Engineer: The target is the type III-B CRISPR module-associated protein Cmr5 from Thermus, or possibly one domain of it.

Target sequence: MRTRSQLWAQGAYERVKEAAQKGGTWAEDYQTMALKFPVLVRQAGLAQALAFVDSRGKEAHKRFLDDLAQVLGRKGGRELAEEALRAELLLYLRLTREVLQASGWFKRFAQALIEGAS

Starting minibinder: QETISMFTLVTYFDYVMAKAKYKGKKLKEDSGPSKKLIKKVLKAVKNGTFTKDDLEKLTKSFPSEVDLANFAFAYRKKAAKELGDSFYDLNQ

Backbone model:
């Protein structure tokens, strides 16, 4: 039996590996967002970080957000962003913790599996 | 007495700010209370002496939801500046 964190790590690994296979500038953009996203949450808070990527991100950045949301059991990044905006306090606290934990796995795997990011 | 961690307080403040922005309010750090209050709260949280009662009193001391959100905005920026990237760490 796996812990929740182990399931998130496996989901993140599989998705980052797929992103790496695309290669080129697209994979570099994906990696860039995977590396930056935990910092965005820490600096701006959950709701603003999600909204920023959902509204302003490149296609690869939005794919990263979709991948993160799916690991967390949501359909995609837009749904997760809307959920954070409408959440009551207890859900907002849980989402923040879960997003930070799962995005940490994405960051680690993006560093390990994707070459050439700046 | 139950104490409030940095993670919990910052998340609560992010929640307050998000709700204010969702209602269309603009937040400005120069509209908040004195830097002395921010430093006092930050020190108490760092030292593990900021309680739920302290949070309730702090929240009630603001005349409006927007004033509380402006304080939250200013507090967050100060915490990040003084404590760096780790001020909001899951390892608390």
């Amino acid at each position: 039996m796996r812990t929740r964190s182990q399931l998130w790590a496996q989901g993140a690994y599989e998705r980052v590996k797929e992103a790496a296979q695309k290669g080129g500038t697209w994979a570099e953009d994906y990696q860039t967002m995977a590396l930056k996203f935990p910092v965005l949450v820490r600096q701006a808070g959950l709701a603003q970080a999600l909204a920023f990527v959902d509204s302003r991100g490149k296609e690869a950045h939005k794919r990263f957000l979709d991948d993160l949301a799916q690991v967390l059991g949501r359909k995609g990044g837009r749904e997760l962003a809307e959920e954070a905006l409408r959440a009551e306090l207890l859900l907002y606290l849980r989402l923040t913790r879960e997003v930070l934990q799962a995005s940490g796995w994405f960051k680690r795997f993006a560093q390990a599996l994707i070459e050439g990011a700046s | 007495q139950e104490t409030i961690s940095m993670f919990t307080l910052v998340t609560y403040f992010d929640y307050v700010m998000a709700k204010a922005k969702y209602k269309g309010k603009k937040l400005k750090e120069d509209s908040g209370p004195s830097k002395k209050l921010i430093k006092k709260v930050l020190k108490a949280v760092k030292n593990g002496t900021f309680t739920k009662d302290d949070l309730e009193k702090l929240t009630k001391s603001f005349p409006s939801e927007v004033d509380l959100a402006n304080f939250a905005f200013a507090y967050r920026k100060k915490a990040a500046k003084e404590l760096g990237d780790s001020f909001y760490d899951l390892n608390q």

Analyst: Every structure and binding effect discussed here is computed, with nothing measured.

Engineer: What happens in the first round, with leucine in place of the binder's Phe13?

Analyst: Predicted binding is reduced. Neither side chain at this first-helix position keeps steady contact with the target, so the contacts don't explain it. The larger ring may support the binder's own fold. The starting sequence remains the working design.

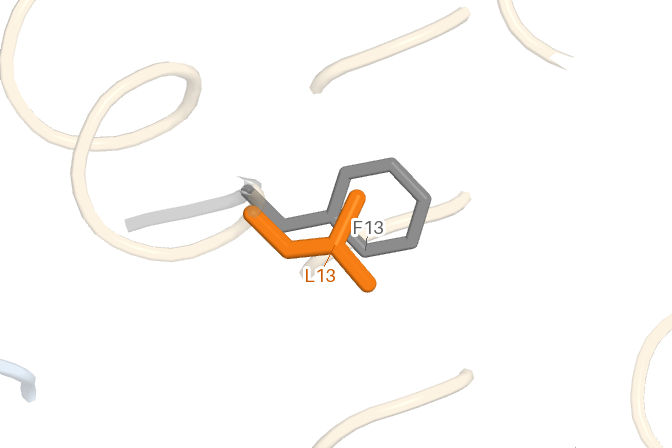
Leucine in place of Phe13, with the old side chain gray and the new one orange; target residues, blue in close-ups, are too distant to appear here. Only one of the repeated predictions is pictured each time, with dashes for its possible hydrogen bonds; the text follows the consensus of the predictions, so the two can differ.

Engineer: And glutamate in place of Lys21, on the same helix?

Analyst: That comes out behind in the prediction. The lysine lies against the target's Gln48 and hydrogen-bonds to it, whereas glutamate only grazes it. The shorter, oppositely charged side chain seems a poorer partner, and Lys21 stays.

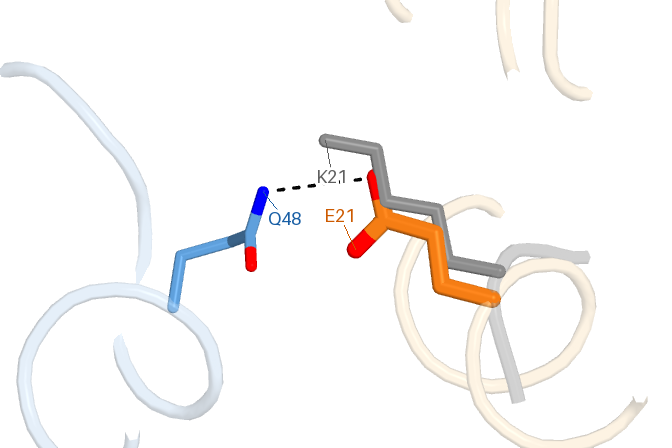
Glutamate in place of Lys21, near the target's Gln48.

Engineer: What about phenylalanine in place of Tyr12, together with lysine in place of Arg76?

Analyst: The modelled interface improves, and this becomes the working design. Phe12 rests on the target's Leu89 as the tyrosine did. Lys76, in the binder's fourth helix, keeps arginine's hydrogen bonds to the backbone of the target's Arg42 and Gln43, but no longer nestles against Gln43. This round alone can't divide the credit.

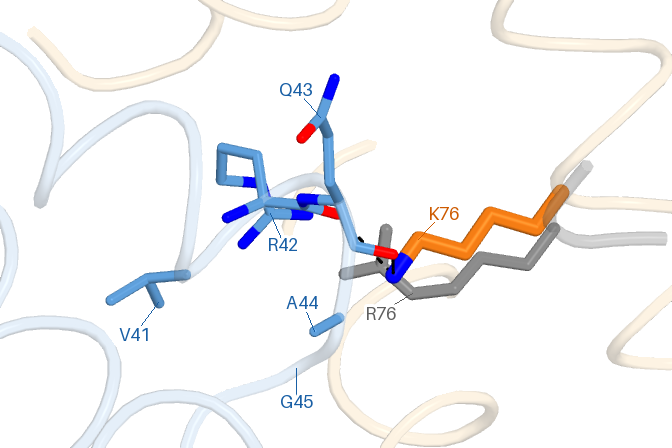
Lysine in place of Arg76, beside target residues Val41 to Gly45.

Engineer: Suppose Phe12 stays and we have arginine in place of Lys76.

Analyst: Computed binding goes down sharply, which points to lysine as an important part of the previous gain. Arginine makes the same backbone hydrogen bonds and regains the contact with Gln43, so the contacts give no clear reason. Perhaps lysine's compact amino group suits these backbone carbonyls better than a broad guanidinium does. Lys76 is retained.

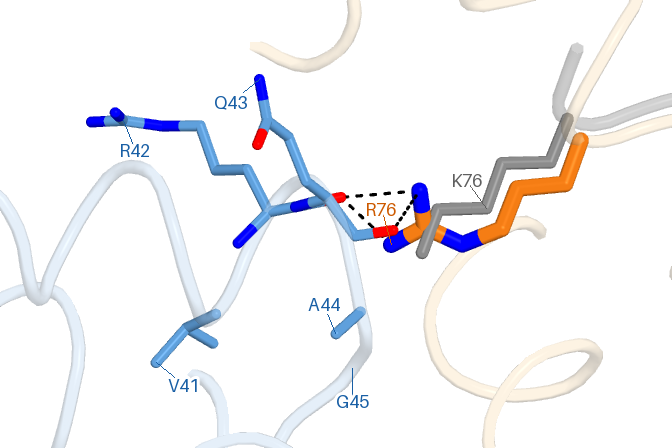
Arginine in place of Lys76, with target residues Val41 to Gly45.

Engineer: How does the first helix take tryptophan in place of Phe7 and leucine in place of Tyr15?

Analyst: The pair is computed to be unfavorable and is dropped. Phe7 lies across the target's Thr96, Arg97 and Leu100; tryptophan trades Leu100 for Leu93. Tyr15 covers the target's Glu88, Leu89 and Tyr92, of which leucine reaches only Tyr92. The binder also shifts, making some new contacts while Lys76 loses its hydrogen bond to Arg42. Either mutation could be responsible.

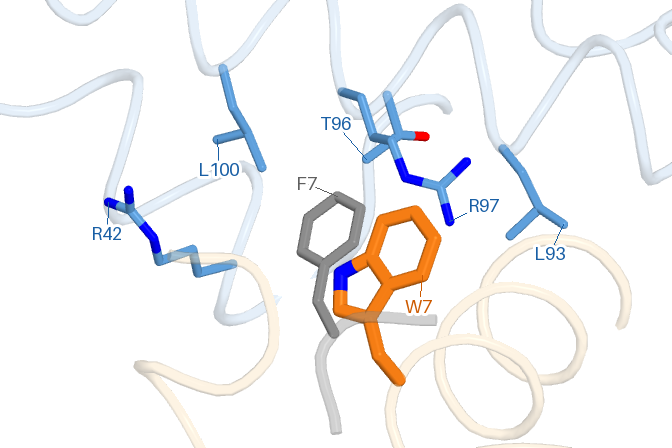
Tryptophan in place of Phe7, with the target's Arg42, Leu93, Thr96, Arg97 and Leu100.

Engineer: And valine in place of Phe7, on its own?

Analyst: Predicted binding is greatly reduced. Valine holds no steady contact with the Thr96, Arg97 and Leu100 patch that the ring covered. Being hydrophobic is apparently insufficient without the reach, so Phe7 stays.

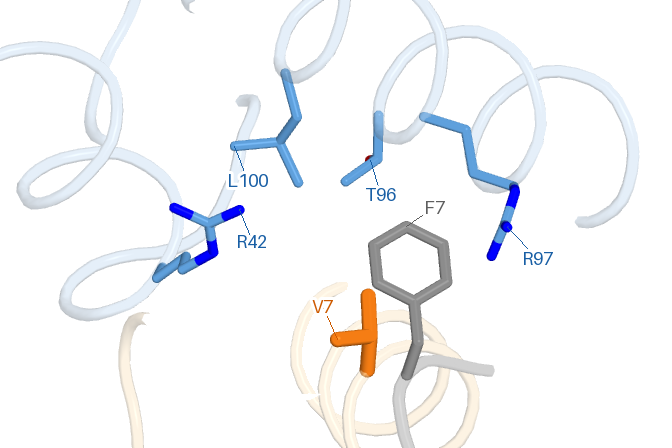
Valine in place of Phe7, with the target's Arg42, Thr96, Arg97 and Leu100.

Engineer: What comes of methionine in place of both Thr11 and Tyr15?

Analyst: The modelled interface deteriorates, and neither is kept. Met11 meets the target's Tyr92, Leu93 and Thr96 just as threonine did, and Met15 keeps the tyrosine's partners. The binder moves, though, and its Phe7 slides from the target's Leu100 to Leu93. Flexible chains may seat the helix less well, but the two mutations can't be judged separately.

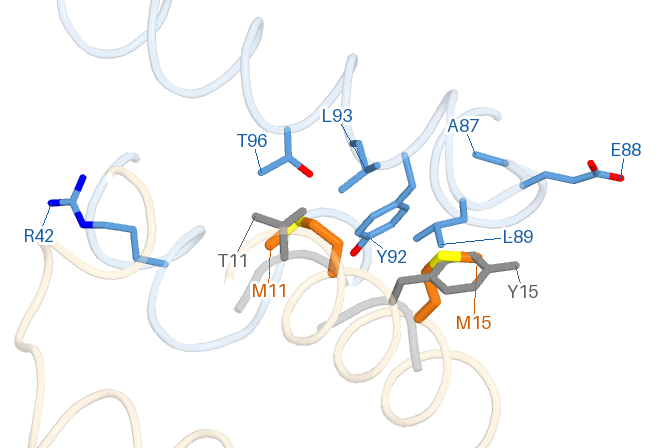
Methionine in place of Thr11 and Tyr15, with target residues including Glu88, Leu89, Tyr92, Leu93 and Thr96.

Engineer: Next is isoleucine in place of Val10, with glutamate in place of Lys76.

Analyst: This falls far behind in the prediction, and both are discarded. No reliable bound arrangement emerges, so the new contacts can't be read. Val10 had no steady target contact, while Lys76 donated hydrogen bonds to the target's backbone, which a charged glutamate cannot do. That makes glutamate the likelier cause, though it isn't isolated.

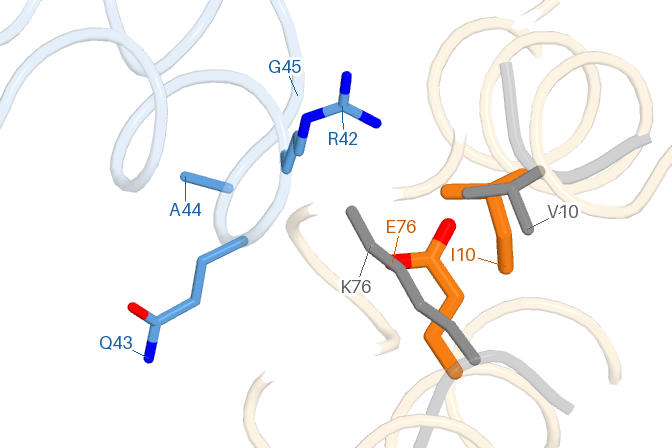
Glutamate in place of Lys76 and isoleucine in place of Val10, with target residues Arg42 to Gly45.

Engineer: What does valine in place of Thr11 do?

Analyst: Computed binding goes up, and Val11 joins the working design. It touches the same target residues, Tyr92, Leu93 and Thr96, although the binder's Phe7 loses touch with Thr96. Valine keeps threonine's branched shape but replaces the hydroxyl with a methyl, which plausibly suits this largely nonpolar patch.

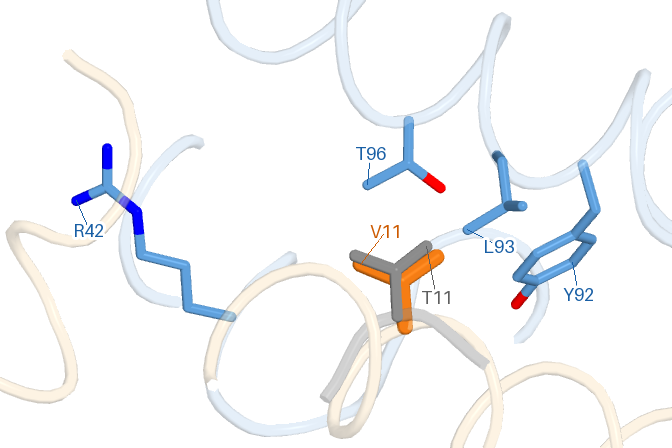
Valine in place of Thr11, with the target's Arg42, Tyr92, Leu93 and Thr96.

Engineer: And isoleucine in place of Leu90, in the binder's loop near the C-terminus?

Analyst: Predicted binding is essentially unchanged. In the working design Leu90 only brushes the target's Arg42, and isoleucine makes no lasting contact, so little seems to be at stake. Leucine stays.

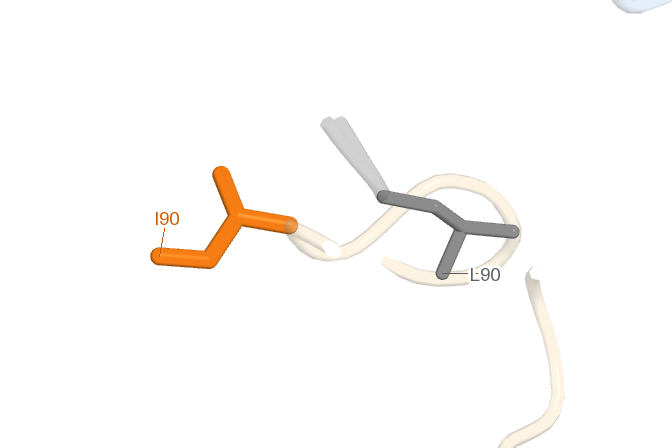
Isoleucine in place of Leu90, with the old binder laid onto the new pose and no target residue near enough to draw.

Engineer: How about alanine in place of Tyr15?

Analyst: The modelled interface deteriorates severely. Alanine still touches the target's Tyr92 but gives up Glu88 and Leu89. Elsewhere, the binder's Phe7 moves off the target's Leu100, and its Tyr88 loses contact with Gln43 and a backbone hydrogen bond to Arg42. The broad ring of Tyr15 appears to anchor the helix, and it is kept.

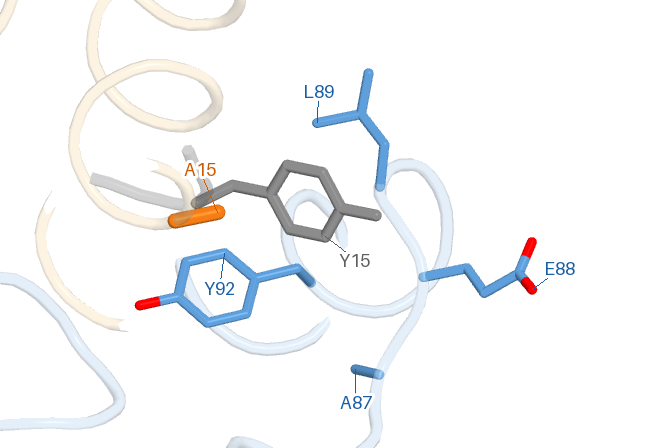
Alanine in place of Tyr15, with the target's Ala87, Glu88, Leu89 and Tyr92.

Engineer: Now take glutamate in place of Asp14 and methionine in place of Phe87.

Analyst: Together they are computed to be strongly unfavorable, so neither carries forward. Glu14 sits against the target's Gly45 as aspartate did, and Met87, in the binder's loop, skims the target's Arg42 as phenylalanine did. The binder's Tyr88 changes how it hydrogen-bonds to Arg42 and leaves Gln43. These modest differences don't account for so large a drop.

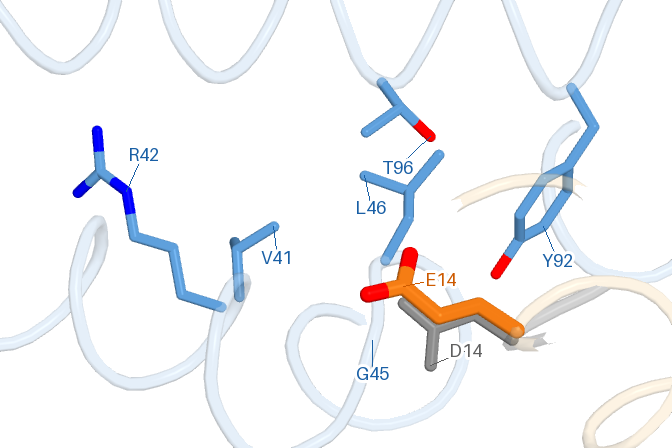
Glutamate in place of Asp14, with target residues including Arg42, Gly45, Tyr92 and Thr96.

Engineer: What about proline in place of Val11, with tryptophan in place of Phe87?

Analyst: Computed binding goes down steeply, and the working design stands. Proline has just a light touch on the target's Tyr92 and Leu93, Trp87 has no steady contact, and the binder's Phe7 loses the target's Arg97 and Leu100. Lacking a backbone NH, proline may distort the first helix, though tryptophan could contribute too.

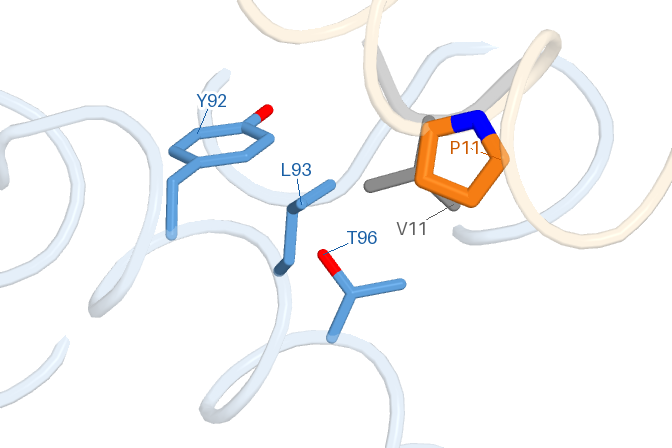
Proline in place of Val11, with the target's Tyr92, Leu93 and Thr96.

Engineer: And lysine in place of Phe87 alone?

Analyst: It comes out behind in the prediction. The faint contact with the target's Arg42 disappears, and the binder's Tyr88 loses its backbone hydrogen bond to Arg42 and its contact with Gln43. A positive charge may be unwelcome near that arginine, or the ring may help organize the loop. Phe87 remains.

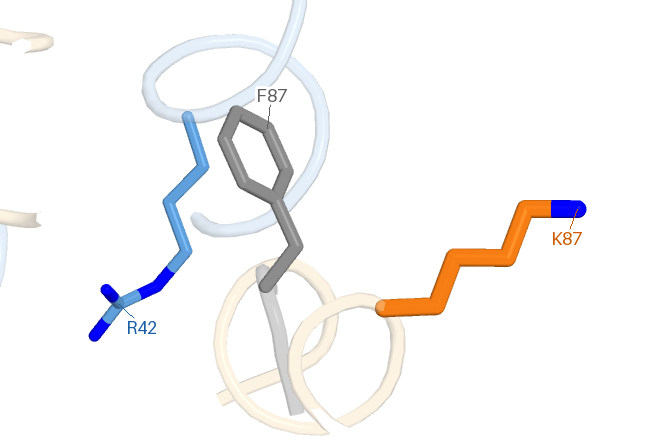
Lysine in place of Phe87, near the target's Arg42.

Engineer: With Val11 now present, how does arginine in place of Lys76 fare?

Analyst: Predicted binding is again greatly reduced. Arginine hydrogen-bonds to the backbone of the target's Arg42 but no longer to Gln43, and the binder's Tyr88 loses the same contacts as in the previous round. A new salt bridge from the binder's Asp85 to Arg42 evidently doesn't compensate. Lysine is preferred in both backgrounds and stays.

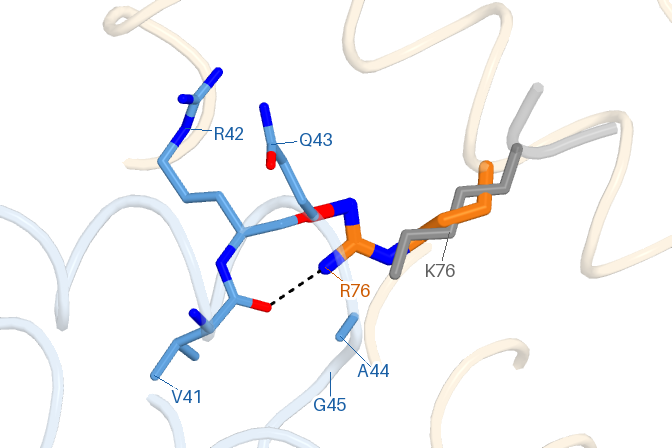
Arginine in place of Lys76 in the Val11 background, with target residues Val41 to Gly45.

Engineer: What happens with leucine in place of Ala80, in the fourth helix?

Analyst: The modelled interface improves, and Leu80 enters the working design. Alanine had no steady target contact, whereas leucine reaches the target's Arg42, probably using the nonpolar stretch of its side chain. The binder's Phe87 settles against Arg42 and Leu100, and its Thr8 meets Leu93. Tyr88 gives up its backbone hydrogen bond and Gln43 contact here too, so those seem dispensable.

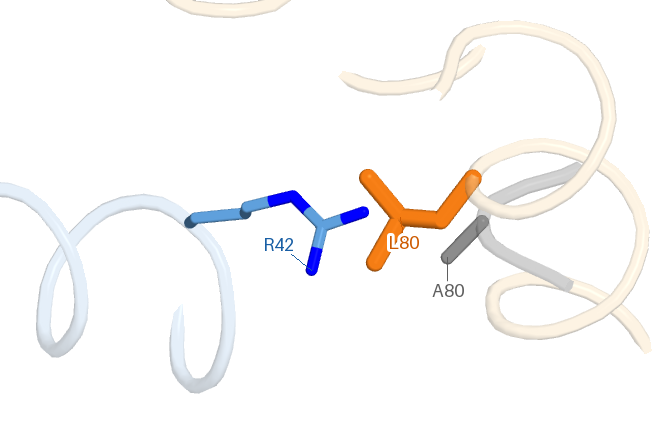
Leucine in place of Ala80, beside the target's Arg42, with the old binder laid onto the new pose.

Engineer: Which design is best overall?

Analyst: The one carrying Val11, Phe12, Lys76 and Leu80. It comes out far ahead of the start in the prediction, with a confidently modelled interface.

Final sequence: QETISMFTLVVFFDYVMAKAKYKGKKLKEDSGPSKKLIKKVLKAVKNGTFTKDDLEKLTKSFPSEVDLANFAFAYKKKALKELGDSFYDLNQ

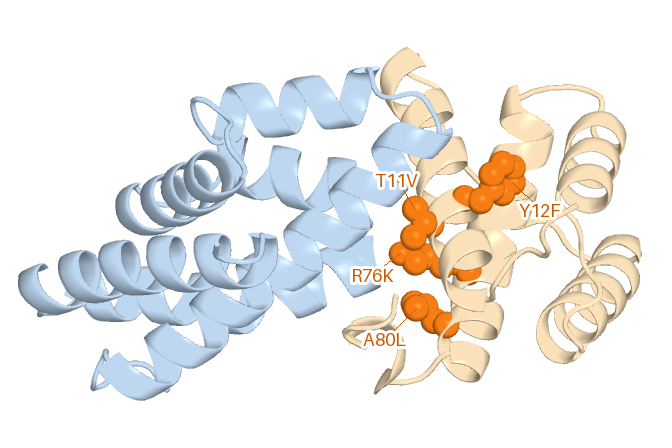
The whole final complex, with the target pale blue, the binder pale orange and the side chains that differ from the start as orange spheres.

Engineer: So what does this target want from a binder?

Analyst: The predictions favor a first helix that covers the target's surface from Glu88 to Leu100: phenylalanine at binder position 7, a compact nonpolar valine at 11 and a broad tyrosine at 15. Phe12 lies on the target's Leu89, though its benefit is never isolated. Lysine is favored over glutamate at 21, beside the target's Gln48, and the unvaried Lys19 hydrogen-bonds to the backbone of the target's Leu85 and Ala87.

Around the target's Arg42, they favor lysine at binder position 76 to bond with the backbone, with Leu80, Phe87 and Tyr88 gathered against the arginine. They disfavor small side chains at 7 or 15, arginine at 76, lysine at 87 and leucine at 13, even though that position makes no steady contact. Proline at 11 and glutamate at 76 also look best avoided, although each appears only alongside another mutation.